Tuning a minibinder against nitrite reductase

The starting design was an 87-residue minibinder with three helices, modelled on nitrite reductase from Lampropedia cohaerens, possibly a single domain of it. Nothing was tested at the bench: all structures and effects on binding are model predictions.

Target: MHTVAPDPGTASAGWQPICPLAEIWLNTGVCALVQGRQIAIFHLPDGRLFAIDNYDPKSCANVLSRGILGDIAGEPVVASPIYKQHYQLRTGTCMEDEAITLRTYTVEVRDGVVWINV

Starting design: MKDKLLDEEDFEALEDLQSELSDNVLEAYNGDLNKAQKLFQKIMAKIQGEEYDEEFEFEDEDLGEVSKEDIKKSAKKYIKLIKKLQQ

Backbone model:
């Protein structure tokens, strides 16, 4: 049963199949191109998947899929490969500058395939 | 199932074209990062729409025609590659 009131800005996007889960190795990030958007997808060592915009506003470049995965105080993060600031994967929030928040995307695995709600 | 992942070659090509676009926007504003980032983000948001052809109109009236053409040209290159990769 889906919720009655999804966010209005995402009502038309819907779920998109991306790739087999096996193509995203543990402790890595990859980049998908979906509806003109670059989306970074990270597969954590514990098996969780997170998806955020690939665009890093601090460096003005689509580079976050190349970032370094880490954990700060129990929160999974990615460090930008350019300026090393940390984005929380769960919320998209820049830990060094709370005014910056990346768009996050819901991720599901269905029959071994990664799906993202865009 | 068609795989939506960018391989390294396609990722680099998009990165190069995006850099060309952002450089043109920054140059149009004489290095003013705040103005350039604002316009650049508007352009990138519109690129997901299929209507973004030769009608790059900027709400900012301070840009000269040459700067506007450079921005439109680089945006079209980026859009063309995006559409090719999604086919």
């Amino acid at each position: 049963m889906h919720t009655v009131a999804p966010d209005p800005g995402t009502a038309s996007a819907g779920w998109q199949p991306i790739c087999p889960l096996a193509e995203i190795w543990l402790n890595t990030g990859v980049c998908a191109l979906v509806q003109g958007r670059q989306i970074a997808i990270f597969h954590l060592p514990d098996g969780r998947l997170f998806a955020i915009d690939n665009y890093d506003p601090k460096s003005c470049a689509n580079v976050l899929s190349r970032g370094i995965l880490g954990d700060i105080a129990g929160e999974p993060v990615v460090a930008s490969p350019i300026y090393k600031q940390h984005y929380q994967l769960r919320t998209g929030t820049c830990m060094e500058d709370e005014a910056i928040t990346l768009r996050t995307y819901t991720v599901e695995v269905r029959d071994g395939v990664v799906w993202i709600n865009v | 199932m068609k795989d939506k992942l960018l391989d390294e070659e396609d990722f680099e090509a998009l990165e190069d074209l995006q850099s060309e676009l952002s450089d043109n926007v920054l140059e149009a504003y004489n290095g003013d990062l705040n103005k350039a980032q604002k316009l650049f983000q508007k352009i990138m948001a519109k690129i997901q729409g299929e209507e973004y052809d030769e009608e790059f109109e900027f709400e900012d009236e301070d840009l000269g025609e040459v700067s506007k053409e450079d921005i439109k040209k680089s945006a079209k290159k980026y859009i063309k590659l995006i559409k090719k990769l999604q086919q």

The binder's N-terminal loop lay along a target strand, with K4 and L6 making backbone hydrogen bonds to target L33 and C31. In helix 1, F11 packed on target C31 and R66, E12 and E15 formed salt bridges with that arginine, and Q18 hydrogen-bonded to target N62. Helix 2 touched target C60, Y55 and R37, while helix 3 rested on target L33. Each trial altered the running best, initially this design.

1. K4L with Q18N was expected to help greatly. In the N-terminal loop, L4 kept lysine's backbone pairing and packing on target I18, but lost a hydrogen bond to target P17's backbone. In helix 1, the shorter N18 still bonded to target N62 and added the backbone of target C60, while binder E15 switched from target R66 to N62. Better polar contacts with this target loop may explain the gain, though neither change was isolated. Both were carried forward.

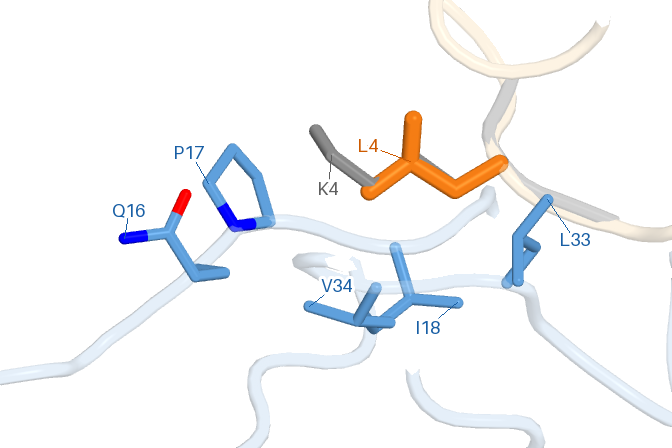
K4L near target P17, I18 and L33, with the old side chain gray, the new one orange and target residues blue. In every panel, a dashed line is a polar contact in that particular model; a bond that most other predictions lack is treated as absent in the text.

2. D3V and L85D were predicted to hurt badly, and the model could not place the binder reliably. Valine removed a loop charge near the like-charged target E23, but aspartate put a charge where helix 3 had packed on target L33. Burying a carboxylate against leucine is usually costly, which may have outweighed any relief.

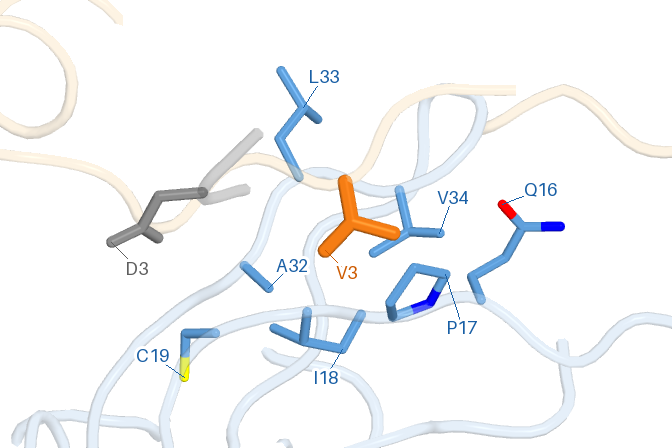
D3V overlaid on the earlier pose, near target Q16, P17 and V34.

3. Pairing L6Q with Q37D was expected to hurt severely, leaving no trustworthy pose. Loop residue L6 had packed on target C31, L33 and Q38, a largely nonpolar site that glutamine would probably suit less well. In helix 2, Q37 had touched target C60 and bonded to target K58's backbone, which a shorter aspartate might not reach.

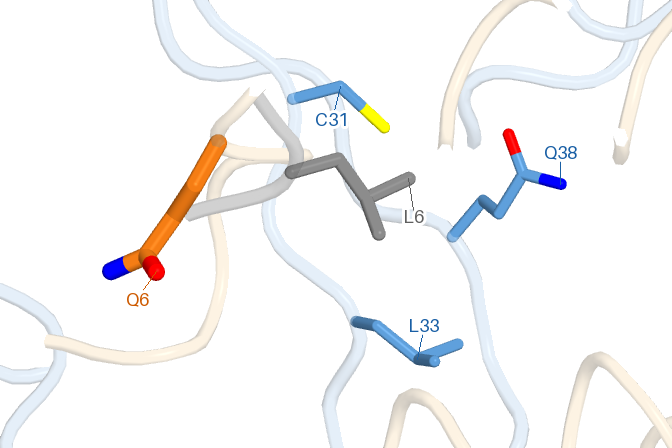
L6Q overlaid on the earlier pose, beside target C31, L33 and Q38.

4. M1Y plus L6Y was also expected to hurt a great deal. In the N-terminal loop, M1 had packed on target C19 and V113, and L6 against the target strand. Rigid rings may have fitted less easily than these aliphatic chains, but the placement was too uncertain to show why.

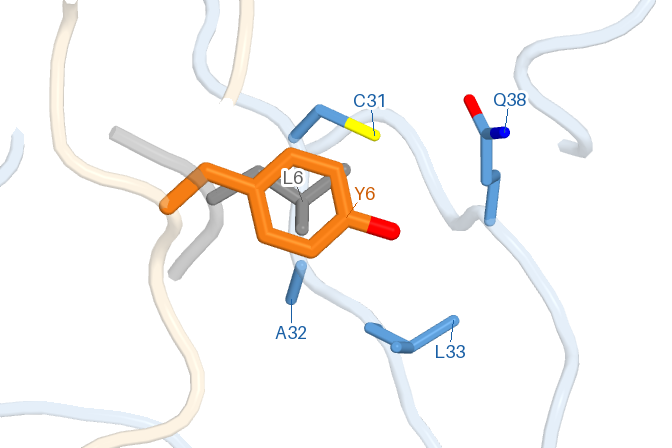
L6Y beside target C31, A32, L33 and Q38.

5. For D3I with Y78L, the prediction was that they would hurt sharply. Loop residue I3 escaped the charge repulsion with target E23 and packed on target P20. In helix 3, however, leucine could not replace tyrosine's hydrogen bonds to target Q38 and N62, and made no lasting contact. Binder M44 and I82 also lost their packing on target Y55 and L33, suggesting that Y78 helped seat the helices.

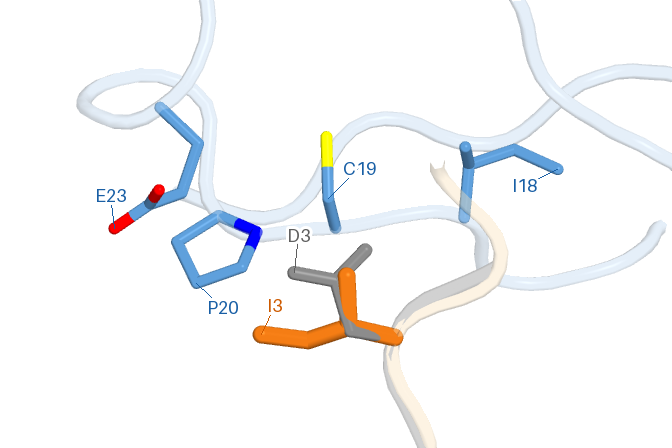
D3I near target I18, P20 and E23.

6. Together, L4E and L6E were expected to hurt heavily, and no dependable pose emerged. These loop leucines had paired with the target backbone while covering target I18, C31 and L33. Glutamate has the same backbone groups, so the likely problem was charged side chains on a greasy surface.

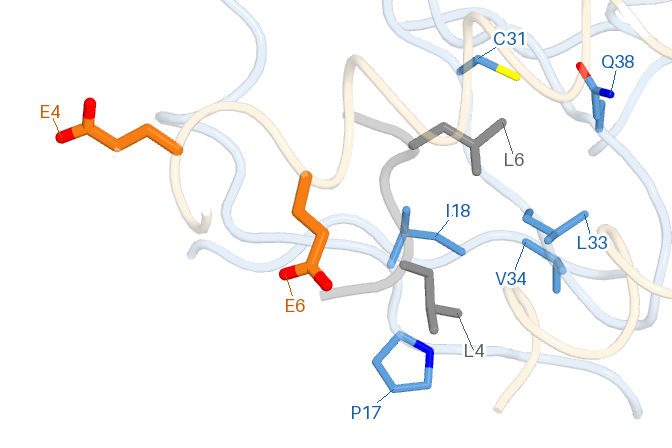
L4E and L6E overlaid on the earlier pose, near target I18, C31 and L33.

7. E15I and Y78S were predicted to hurt substantially, with the binder's position left unresolved. E15 in helix 1 and Y78 in helix 3 had both hydrogen-bonded to target N62, and Y78 to target Q38 too. Isoleucine's side chain cannot make such bonds, and serine's hydroxyl probably falls short of where tyrosine's reached.

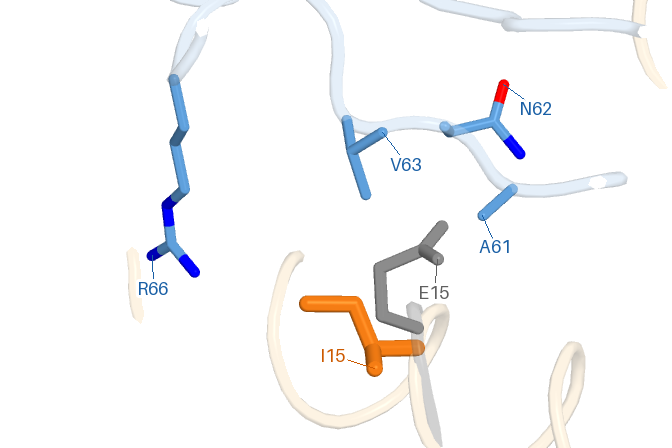
E15I overlaid on the earlier pose, near target N62, V63 and R66.

8. L6M alongside E12I was expected to hurt. In the loop, methionine kept the backbone bond to target C31 but packed only on target L33 and Q38. In helix 1, isoleucine gave up the salt bridge to target R66 and found no other partner. Binder M44 lost target Y55, and Y78 lost target N62. Poorer packing and the missing charge pair could both have contributed.

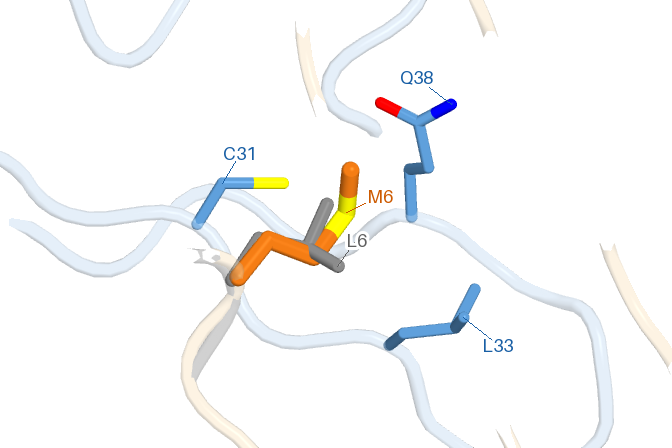
L6M beside target C31, L33 and Q38.

9. With N18T and F40Y, the changes were expected to hurt considerably. Threonine in helix 1 only grazed target N62, losing asparagine's bonds to it and to target C60; binder Y78 also let go of target N62. In helix 2, tyrosine packed on target Y55 and C60 as phenylalanine had. The contacts therefore pointed toward position 18, without clearing the added hydroxyl.

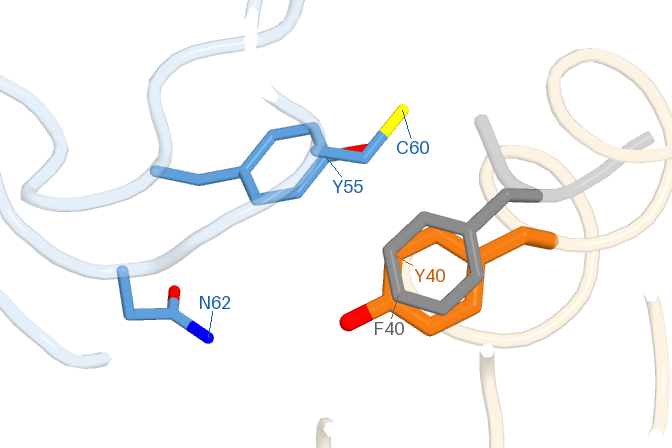
F40Y beside target Y55, C60 and N62.

10. L14F combined with Q48M was predicted to hurt strongly, and the model settled on no convincing pose. L14 in helix 1 had scarcely touched target Q38, while Q48 in helix 2 had packed on target R37. A larger ring might have crowded the helix, and methionine lacks glutamine's polar tip, but both explanations were tentative.

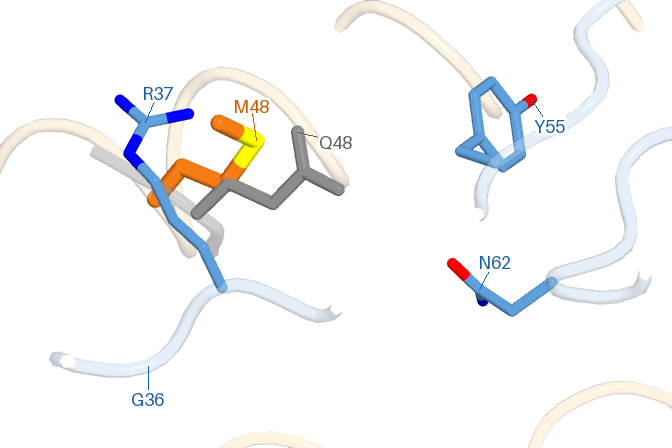
Q48M overlaid on the earlier pose, near target G36, R37 and Y55.

11. Q48M, now with E50D, was again expected to hurt greatly. M48 lost glutamine's packing on target R37, and D50, in the loop after helix 2, lost a faint touch on target Q35. Binder E15's hold on target N62 also loosened. With so mild a partner change, suspicion fell on Q48M, although it was never tried alone.

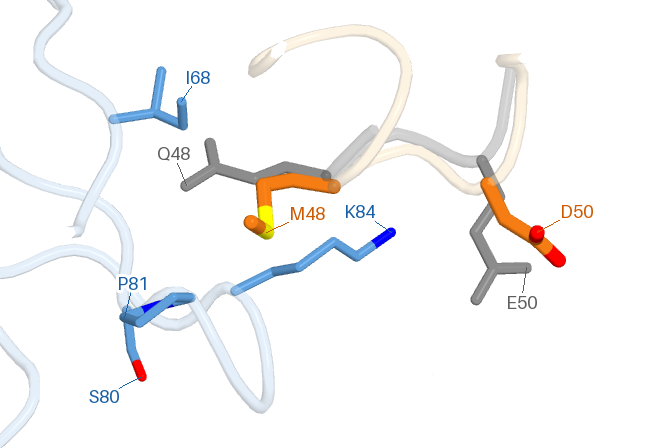
Q48M and E50D, with the old binder overlaid on the new pose and target I68, S80, P81 and K84 drawn.

12. N18S and Q37W were expected to hurt by a wide margin. Serine in helix 1 still bonded to target N62 but missed target C60's backbone. Tryptophan in helix 2 packed on target P57 and C60, giving up the bond to target K58. Binder E15 and Y78 each lost a bond to target N62, and M44 left target Y55. Added bulk apparently did not replace well-placed polar groups.

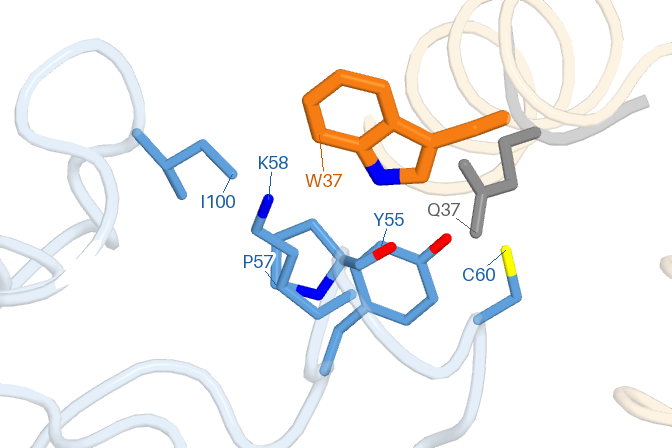
Q37W near target P57, K58 and C60.

13. The model expected E50R with L85K to hurt badly. Loop residue R50 turned a marginal contact with target Q35 into packing and a hydrogen bond to its backbone. Yet K85 in helix 3 hardly met target L33, and binder E12 and E15 lost links to target R66 and N62. As with aspartate, a charge at 85 seemed a poor substitute for leucine.

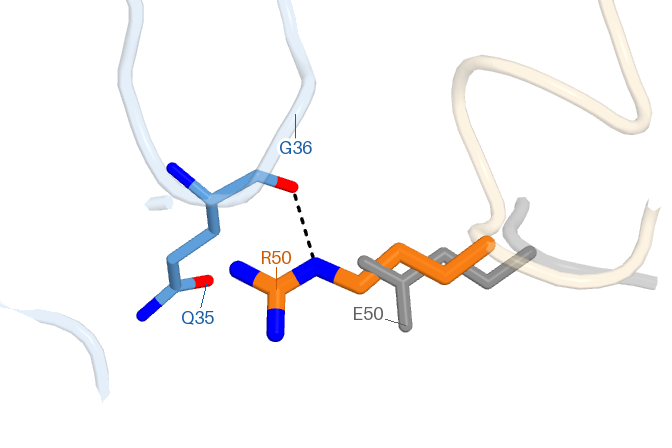
E50R beside target Q35 and G36.

14. F11V plus E50L was predicted to hurt. Valine in helix 1 no longer reached target C31 or R66, while loop residue L50 traded a glancing contact with target Q35 for packing on target G36. Binder E15 took over the salt bridge to target R66 from E12, and L6 lost target Q38. The rearrangement suggested that phenylalanine's bulk had supported its neighbours.

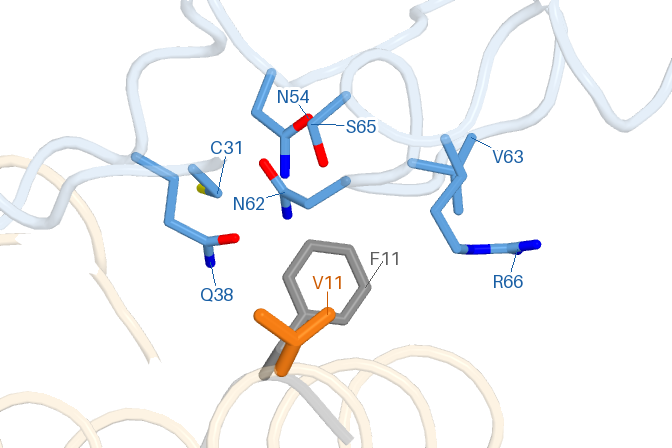
F11V near target C31, N62 and R66.

15. D3N and F40M were expected to help greatly. Loop residue N3 shed the repulsion with target E23, bonded to target Q16 and the backbone of P17, and packed on target V34. Valine and isoleucine had also removed the charge, but could not offer those side-chain bonds. In helix 2, M40 kept the packing on target Y55 and C60. Binder L4 left target I18 to pack on L33, Q48 bonded to target Q38's backbone, and I82 reached target G36. Credit could not be divided, and both changes joined the running best.

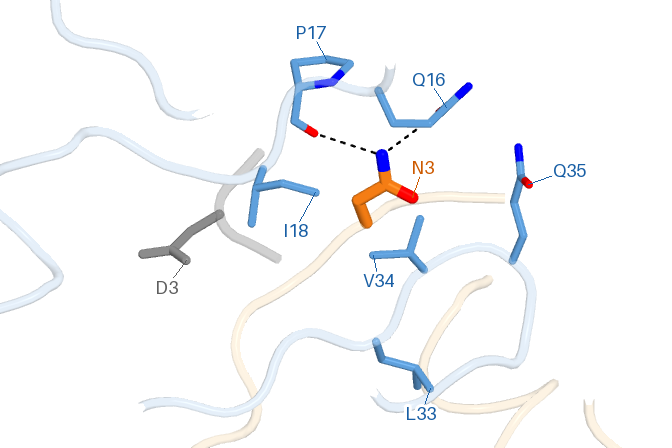
D3N near target Q16, P17 and V34, with the old binder overlaid on the new pose.

16. N18Y with Q48Y was expected to hurt severely, and no reliable placement was found. N18 in helix 1 had bonded to target C60 and N62; Q48 in helix 2 had engaged target R37 and Q38. Large rings probably could not reproduce the geometry of these amides.

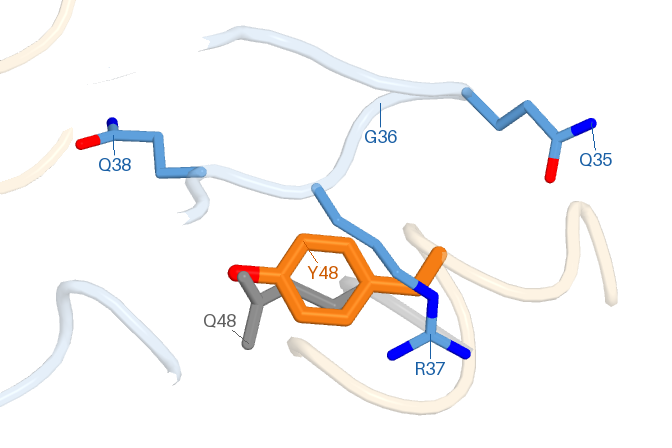
Q48Y near target G36, R37 and Q38.

17. L6Y and Q86L were predicted to hurt heavily. Loop residue Y6 added packing on target A32 and a hydrogen bond to target Q38, but lost the backbone pairing with target C31. In helix 3, L86 packed on target L33 and Q35 but forfeited glutamine's bonds to the target backbone at L33 and G36. Binder M1 gained packing, while N3, L4 and I82 lost contacts. The new packing seemingly could not repay the lost backbone bonds.

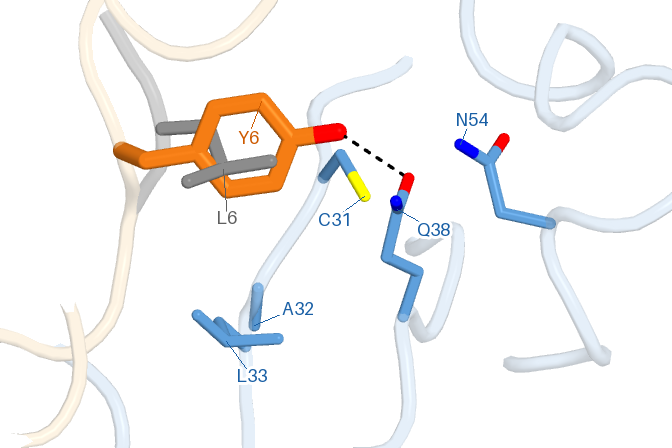
L6Y beside target C31, A32, L33 and Q38.

18. L6F together with E15F was expected to hurt. Loop residue F6 preserved leucine's contacts, while F15 in helix 1 left target N62 for packing on target V63. Binder L4 returned to target I18, and N3 lost target Q16, P17 and V34. The ring at 6 may have shifted the loop, though losing glutamate's hydrogen bond could also explain the decline.

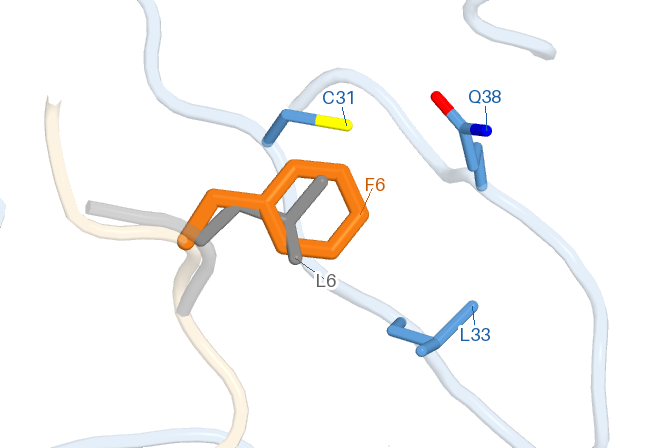
L6F beside target C31, L33 and Q38.

The best design overall came from trial 15. It carried D3N, K4L, Q18N and F40M, had a confidently modelled interface, and was predicted to bind far better than the start.

Final design: MKNLLLDEEDFEALEDLNSELSDNVLEAYNGDLNKAQKLMQKIMAKIQGEEYDEEFEFEDEDLGEVSKEDIKKSAKKYIKLIKKLQQ

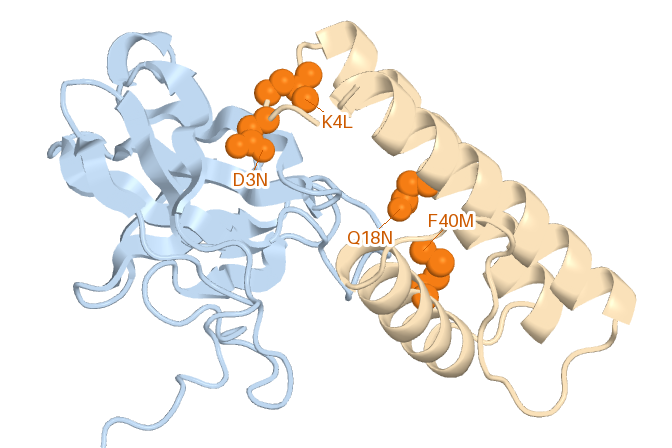
The final complex, with the target pale blue, the binder pale orange and side chains that differ from the start as orange spheres.

Since every change came paired, preferences at single positions remain inferences. The predictions favor a binder loop that pairs with the target backbone at C31 and L33, with leucines at 4, 5 and 6 covering that strand and a neutral, hydrogen-bonding asparagine at 3. They favor nonpolar packing from binder F11 on target C31 and R66, M40 and M44 on target Y55, and I82 and L85 on target L33.

Around those patches, the predictions favor polar side chains of the right reach: binder E12 for target R66, E15 and N18 for target N62, Y78 for target Q38, and Q37, Q48 and Q86 for exposed target backbone. They disfavor charges at binder positions 4, 6 and 85, aromatic rings at 6, a small side chain at 11, and trading well-placed hydrogen bonds for extra bulk.